# Fitting a minibinder to an L-arabinokinase-like protein

This site on an L-arabinokinase-like protein from Mesangiospermae poses a mixed chemical problem: a strand edge offers backbone hydrogen bonds, while the neighbouring surface interleaves hydrophobic and charged side chains. A 65-residue minibinder must accommodate both.

Target: MVGIEQKGDGVRKHRPLVFAYYVTGHGFGHATRVVEVVRHLINAGHIVHAVTGAPDFVFTSEIQSPRLFIRKYSETAVVPRDSILTTEVEWLKSIKADLVVSDVVPVACRAAADAGIRSVCVTNFR

Starting binder: MIEEREITVKANYNGKIVEKVAIEFKKGDNSTVHLSMDEPKDEEEEEIQKALILELILKYAAKNQ

Computed backbone of the complex, before any changes:
């Protein structure tokens, strides 16, 4: 009798999920607002891969965590679109993403569908 | 075959329940939820929108039926 009253659910509730969070690099206002959502996910114990064309410091200056990863997403038209999609699908599978979130990045939800991963698409309507 | 349906996202903001309708598109085992939001008019509306986004993300990722 060690006097520990750990509820089994408490131990199992710390089950990290892996998020791939795509955010446009156009207009730093989008990226800075996404940072707050990402911070909440990180603080809840989850892993977040932020996929963006915005500079890394937008995230790393606000969040210092080993569970945050930054992936650069090219928004230039130099690479064929089919090649970009294939690259993202393979990457999503490699990290075993549990959910893809898109903030105005259309390719993200298509890549999620092709990878068999559920997704949330946040868009502006106007 | 793609199925479309409305879902309601609810969040608690300062003791007040706020909600917004999102559209789920489901094809076989895959699904995508679209949440459309206007540009917020002030800081309070922006905080409400972020709360709704976070609630949708957490519930949709964790609670799979």
């Amino acid at each position: 009798m060690v006097g520990i009253e750990q509820k089994g659910d408490g131990v199992r509730k710390h089950r990290p999920l892996v998020f791939a969070y795509y955010v446009t690099g156009h207009g730093f206002g989008h990226a800075t607002r996404v940072v707050e959502v990402v911070r909440h996910l990180i603080n809840a114990g989850h892993i977040v891969h932020a996929v963006t064309g915005a500079p890394d410091f937008v995230f790393t200056s606000e969040i210092q965590s080993p569970r945050l990863f930054i992936r650069k997403y090219s928004e230039t038209a130099v690479v064929p679109r089919d090649s970009i999609l294939t690259t993202e699908v393979e990457w999503l599978k490699s990290i075993k993403a549990d959910l893809v979130v898109s903030d105005v990045v259309p390719v993200a939800c298509r890549a999620a569908a092709d990878a068999g991963i559920r997704s949330v698409c946040v868009t502006n309507f106007r | 075959m793609i199925e479309e349906r409305e879902i309601t996202v609810k969040a608690n903001y300062n003791g007040k329940i706020v909600e917004k309708v999102a559209i789920e598109f489901k094809k076989g085992d895959n699904s995508t939820v679209h949440l459309s939001m206007d540009e917020p008019k002030d800081e309070e509306e922006e905080e409400i929108q972020k709360a709704l986004i976070l609630e949708l993300i957490l519930k949709y990722a964790a609670k799979n039926q």

The binder pairs its third strand with target S119 to T123 and lays its helix across target F19, V120 and H40. All structures are computed, and each effect comes from comparing predicted interfaces rather than from measurement. Each candidate modifies the incumbent, the best design so far. Residues belong to the binder unless marked as the target's.

## Candidate 1

Q: Is L54→Y, in the helix, a predicted upgrade for binding?

A: No, it's a sideways move. Leucine rests against target H40, and tyrosine also reaches target L41. The ring apparently fits without adding much, so the incumbent stays.

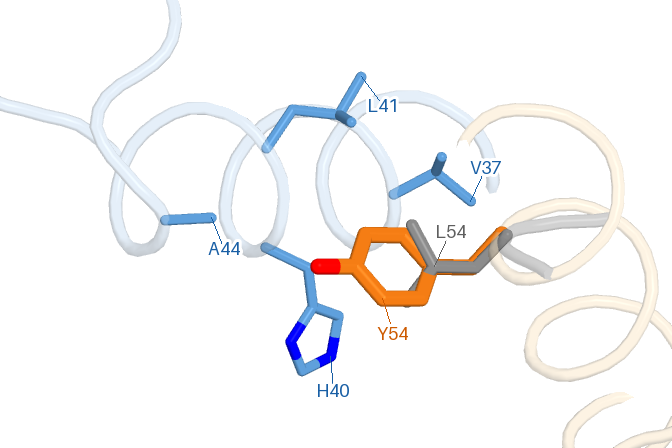
L54→Y beside target V37, H40 and L41, with the old side chain gray, the new one orange and target residues blue. In every panel, a dashed line is a polar contact in that particular model; a bond that most other predictions lack is treated as absent in the text.

## Candidate 2

Q: Do the helix replacements E46→Q and L58→M make a better binder?

A: Yes, they are predicted to, and both carry forward. Position 46, which grazed target R33, now also brushes target G29 and T32. Position 58 extends its light contact from target L41 to target F19 and H46. Near target E36, E47's like-charge encounter disappears, as does K50's salt bridge. Less acid in this region may help, but neither replacement is tested alone.

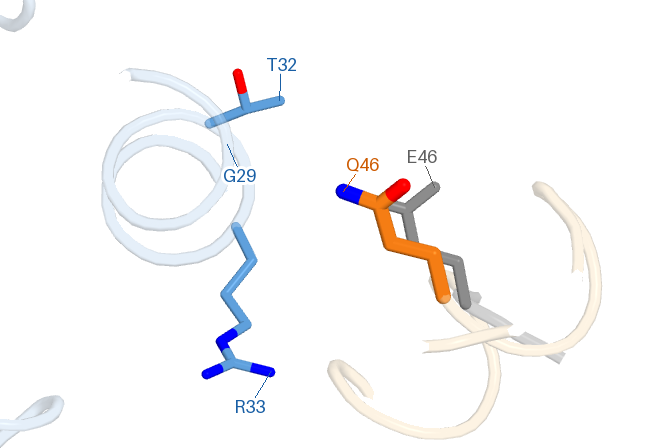
E46→Q near target G29, T32 and R33.

## Candidate 3

Q: Would I regret ordering L54→F, in the helix?

A: Not really; predicted binding is about unchanged. Phenylalanine keeps target H40 and trades target V37 for target L41. One hydrophobic contact seems to substitute for another, and leucine stays.

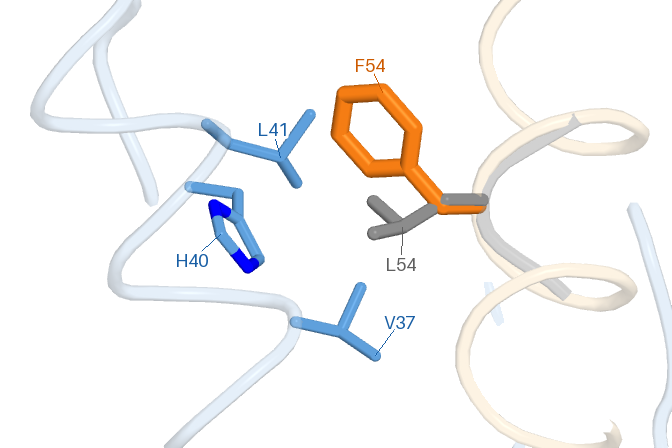
L54→F among target V37, H40 and L41.

## Candidate 4

Q: Are L54→N and N64→E, both helical, an upgrade over the incumbent?

A: No, they are a predicted downgrade. Asparagine keeps target H40 but loses target V37. Position 64, formerly just brushing target R118, forms a salt bridge with it and meets target L17. A polar group may suit the hydrophobic patch at 54 poorly, though either replacement could be responsible.

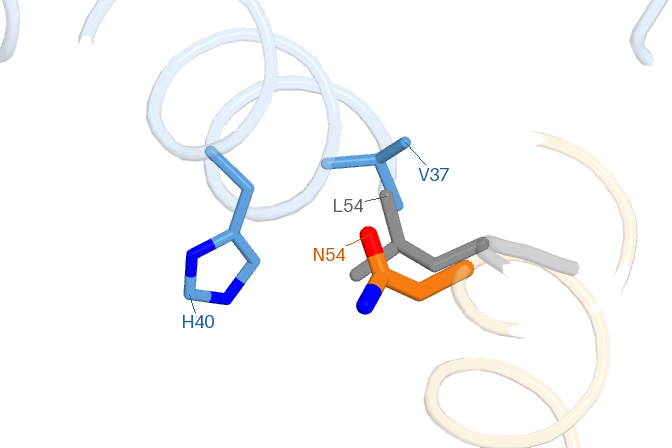
L54→N beside target V37 and H40.

## Candidate 5

Q: Do S36→A and M37→I, in the third strand, make a better binder?

A: No, the modelled binding is much the same, and neither is kept. Alanine swaps serine's hydrogen bond to the target F125 backbone for nonpolar contact. Isoleucine preserves backbone pairing with target T123 and adds contact with target R33 and V122. Gains and losses may cancel.

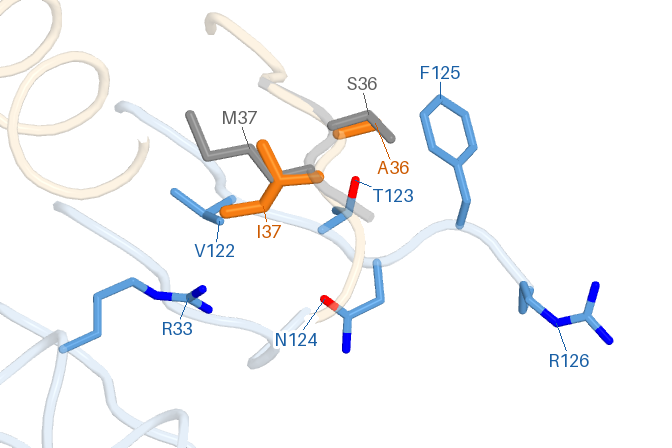
S36→A and M37→I near target R33, V122, T123 and F125.

## Candidate 6

Q: Would I regret ordering T32→F with L35→Y, on that same strand?

A: Probably; predicted binding gets worse. Position 32 gives up its hydrogen bond to target S119 to lie against target C109 and C121. Tyrosine keeps leucine's backbone pairing with target C121 and T123 and adds target V122. The lost bond or the added bulk could be the cost.

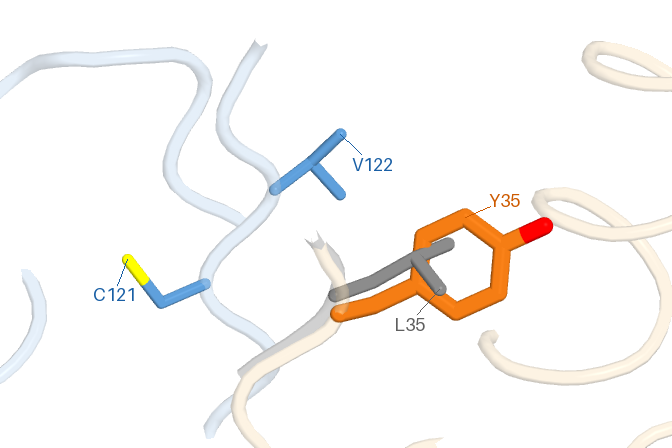
L35→Y beside target C121 and V122.

## Candidate 7

Q: Are L35→N in the strand and L56→E in the helix an upgrade?

A: No, the prediction is a downgrade. Asparagine retains the pairing and adds hydrogen bonding to target C121 and T123. Glutamate sits against target V120, as leucine did. Polar groups in this hydrophobic setting plausibly cost more to strip of water than the new bonds repay.

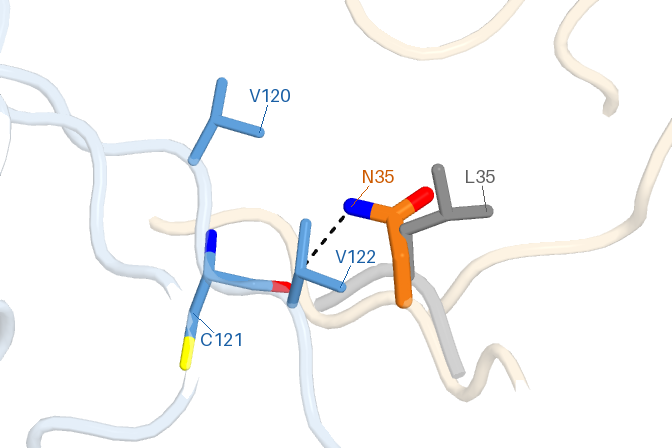
L35→N along target V120, C121 and V122.

## Candidate 8

Q: Does K50→A, in the helix, make this a better binder?

A: Yes, by prediction, and it becomes the incumbent. Lysine lay against target R33 and E36; alanine touches only the arginine. M37 and D38 gain backbone hydrogen bonds to target N124, and M37 also pairs with target F125. Removing a long, positive side chain beside target R33 may let the strand's end settle closer.

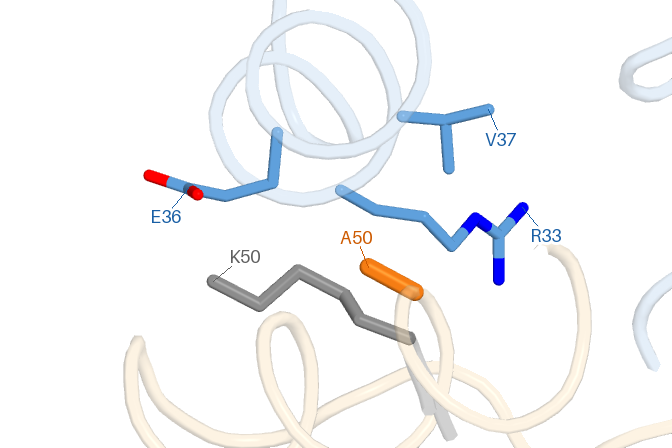
K50→A near target R33, E36 and V37.

## Candidate 9

Q: Is the strand replacement M37→E something I'd regret ordering?

A: Probably; computed binding weakens. Methionine's backbone bonds to target T123, N124 and F125 vanish, leaving glutamate only skimming target N124 and R126. A charge here appears to unseat this end of the strand.

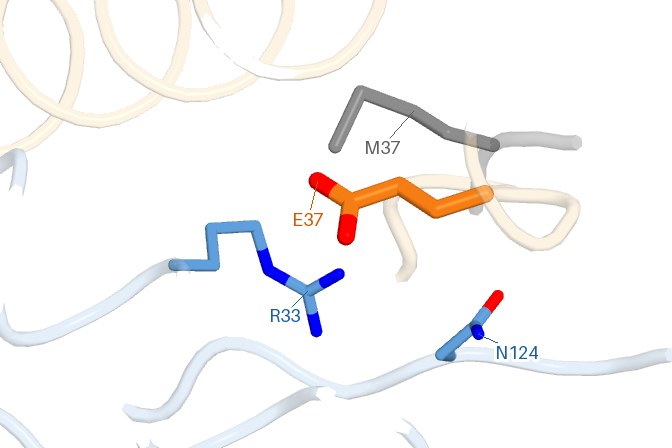
M37→E near target R33 and N124, with the old binder laid onto the new pose.

## Candidate 10

Q: Are E39→R, in the loop, and Y60→W, in the helix, an upgrade?

A: No, they're an expected downgrade. Glutamate hydrogen-bonded to target H30 and paired with the target F125 backbone; arginine merely grazes target N124. Tryptophan leans on target L99 and R118 but loses tyrosine's backbone bond to the latter. Losing the loop's anchor is a plausible, unisolated cause.

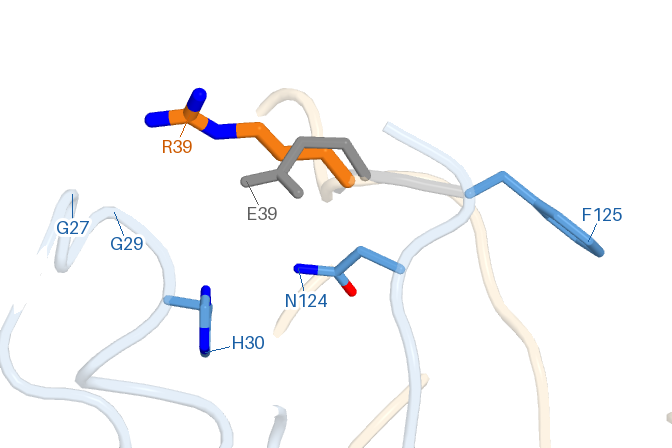
E39→R near target H30, N124 and F125.

## Candidate 11

Q: Do the helix replacements I53→Q and N64→D make a better binder?

A: No, a worse one in the model. Glutamine stays against target V37 and V122, leaves target R33 and hydrogen-bonds to target Y21. Aspartate loses asparagine's bond to target R118. Burying an amide between valines may be costly, though the lost bond could matter too.

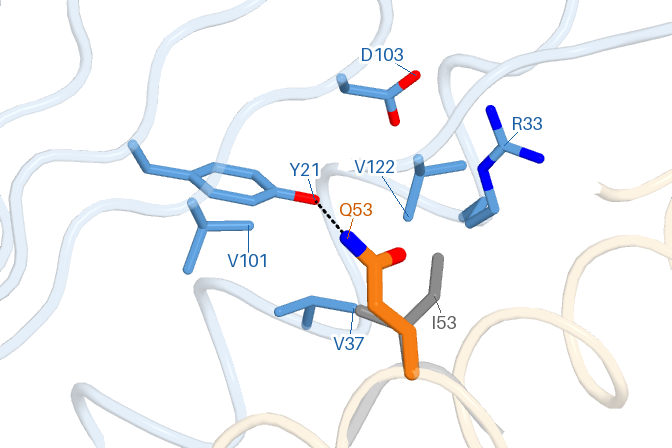
I53→Q among target Y21, R33, V37 and V122.

## Candidate 12

Q: Would I regret ordering E43→Q, in the helix, with Q65→H, at the chain's end?

A: Not really; expected binding holds about level. Position 43 only skims target T32 either way, and histidine loses glutamine's faint contact with target L17. Both seem peripheral here, and the incumbent stays.

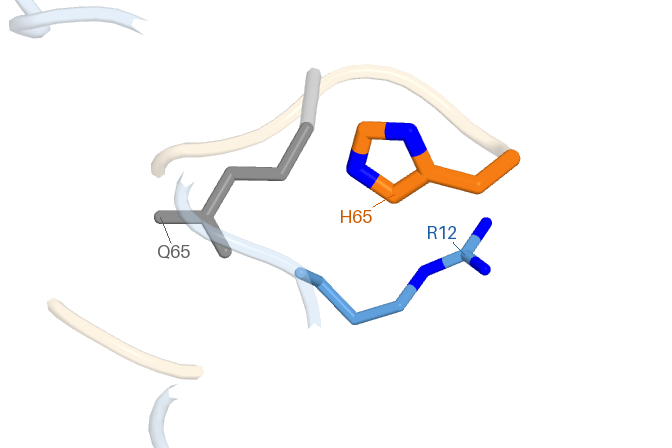
Q65→H and target R12, with the old binder laid onto the new pose.

## Candidate 13

Q: Are Q46→Y and K63→L, both helical, an upgrade over the incumbent?

A: Yes, a predicted upgrade, and both carry forward. Tyrosine rests on target T32, surrendering glutamine's hydrogen bonds around target G29, T32 and R33. Leucine keeps lysine's contact with target R118 without the positive charge. P40 also meets target G29. Relieved repulsion is a reasonable explanation, but the credit cannot be divided.

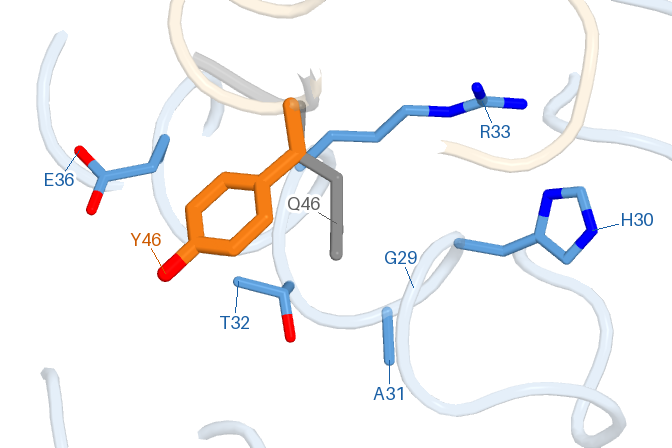
Q46→Y beside target G29, T32 and R33.

## Candidate 14

Q: Do L54→Y and Y60→E, in the helix, make a better binder?

A: No, predicted binding is worse. Tyrosine 54 adds target V37 to leucine's contacts with target H40 and L41. Position 60, formerly light on target L99 and R118, salt-bridges the arginine and presses against target L99 and V120. Since L54→Y was neutral in an earlier design, suspicion falls on placing glutamate against hydrophobic residues.

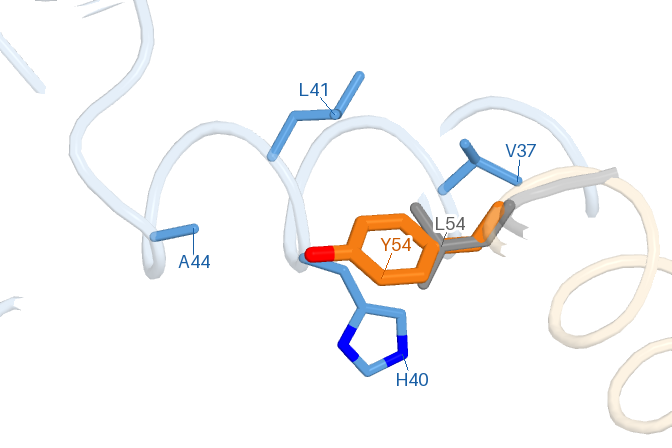
L54→Y near target V37, H40 and L41.

## Candidate 15

Q: Would I regret ordering K26→R, in the second strand, with M37→F, in the third?

A: Probably; modelled binding declines. Lysine had no lasting target contact, whereas arginine brings its charge near target R118. Phenylalanine keeps methionine's contacts with target V122 and T123 and adds pairing with target F125, while L63 leaves target R118. Repulsion may contribute, though the ring is not cleared.

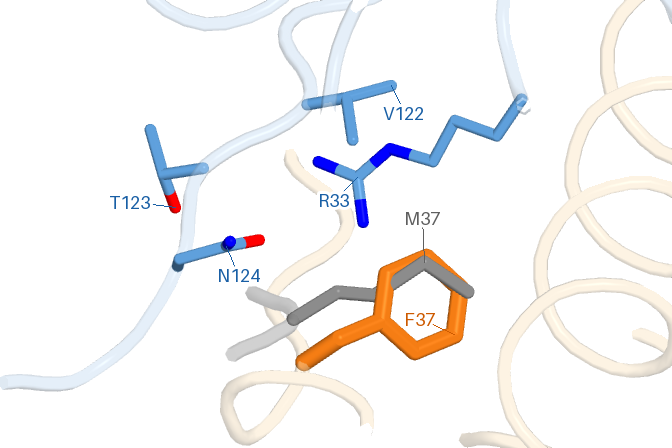
M37→F near target R33, V122, T123 and N124.

## Candidate 16

Q: Are H34→E and L35→F, in the third strand, an upgrade?

A: No, a computed downgrade. Glutamate loses most of histidine's contact with target C121. Phenylalanine preserves the backbone pairing and adds target V122, while P40 leaves target G29. Poorer cover of the cysteine or crowding by the ring could explain it.

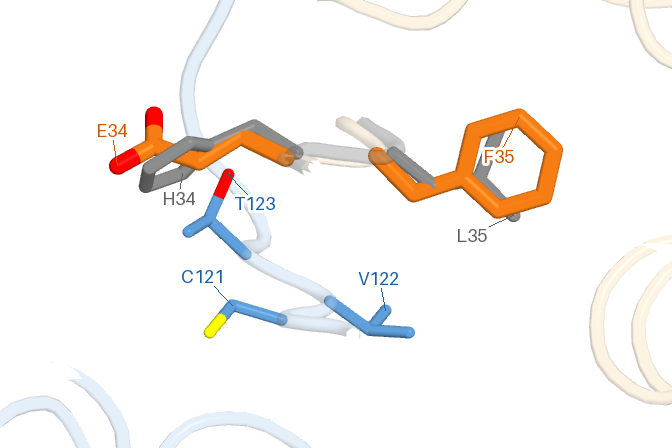
H34→E and L35→F along target C121, V122 and T123.

## What this target wants

The best design is candidate 13, carrying E46→Y, K50→A, L58→M and K63→L. Its predicted binding is far better than the starting binder's, and its interface is modelled with confidence.

Final binder: MIEEREITVKANYNGKIVEKVAIEFKKGDNSTVHLSMDEPKDEEEYEIQAALILELIMKYAALNQ

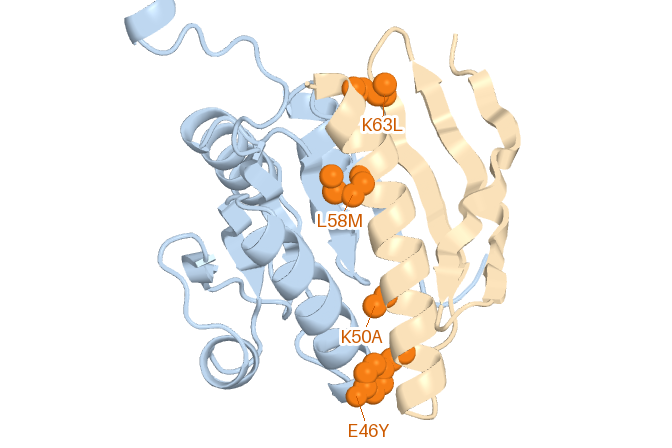
The final complex, with the target pale blue, the binder pale orange and side chains that differ from the start as orange spheres.

The predictions favor an intact strand from S31 to M37, paired with target S119, C121 and T123. Leucine is the safest choice at 35, although its alternatives all came with other replacements. Position 37 suits methionine or perhaps isoleucine, and disfavors glutamate. E39, beside target H30, appears worth keeping.

On the helix, they favor hydrophobic side chains at 53, 54, 56, 57 and 61, covering target F19, V37, L41, V120 and V122. Aromatic rings at 54 are tolerated without gain. The clearest single lesson is a small, neutral residue at 50, facing target R33. Tyrosine at 46 and leucine at 63 are favored as a pair, with N64 bonding to target R118.

The predictions argue against positive charge near target R118, and against trading hydrophobic or neutral contacts for polar bonds: the candidates that add a salt bridge to that arginine still fare worse.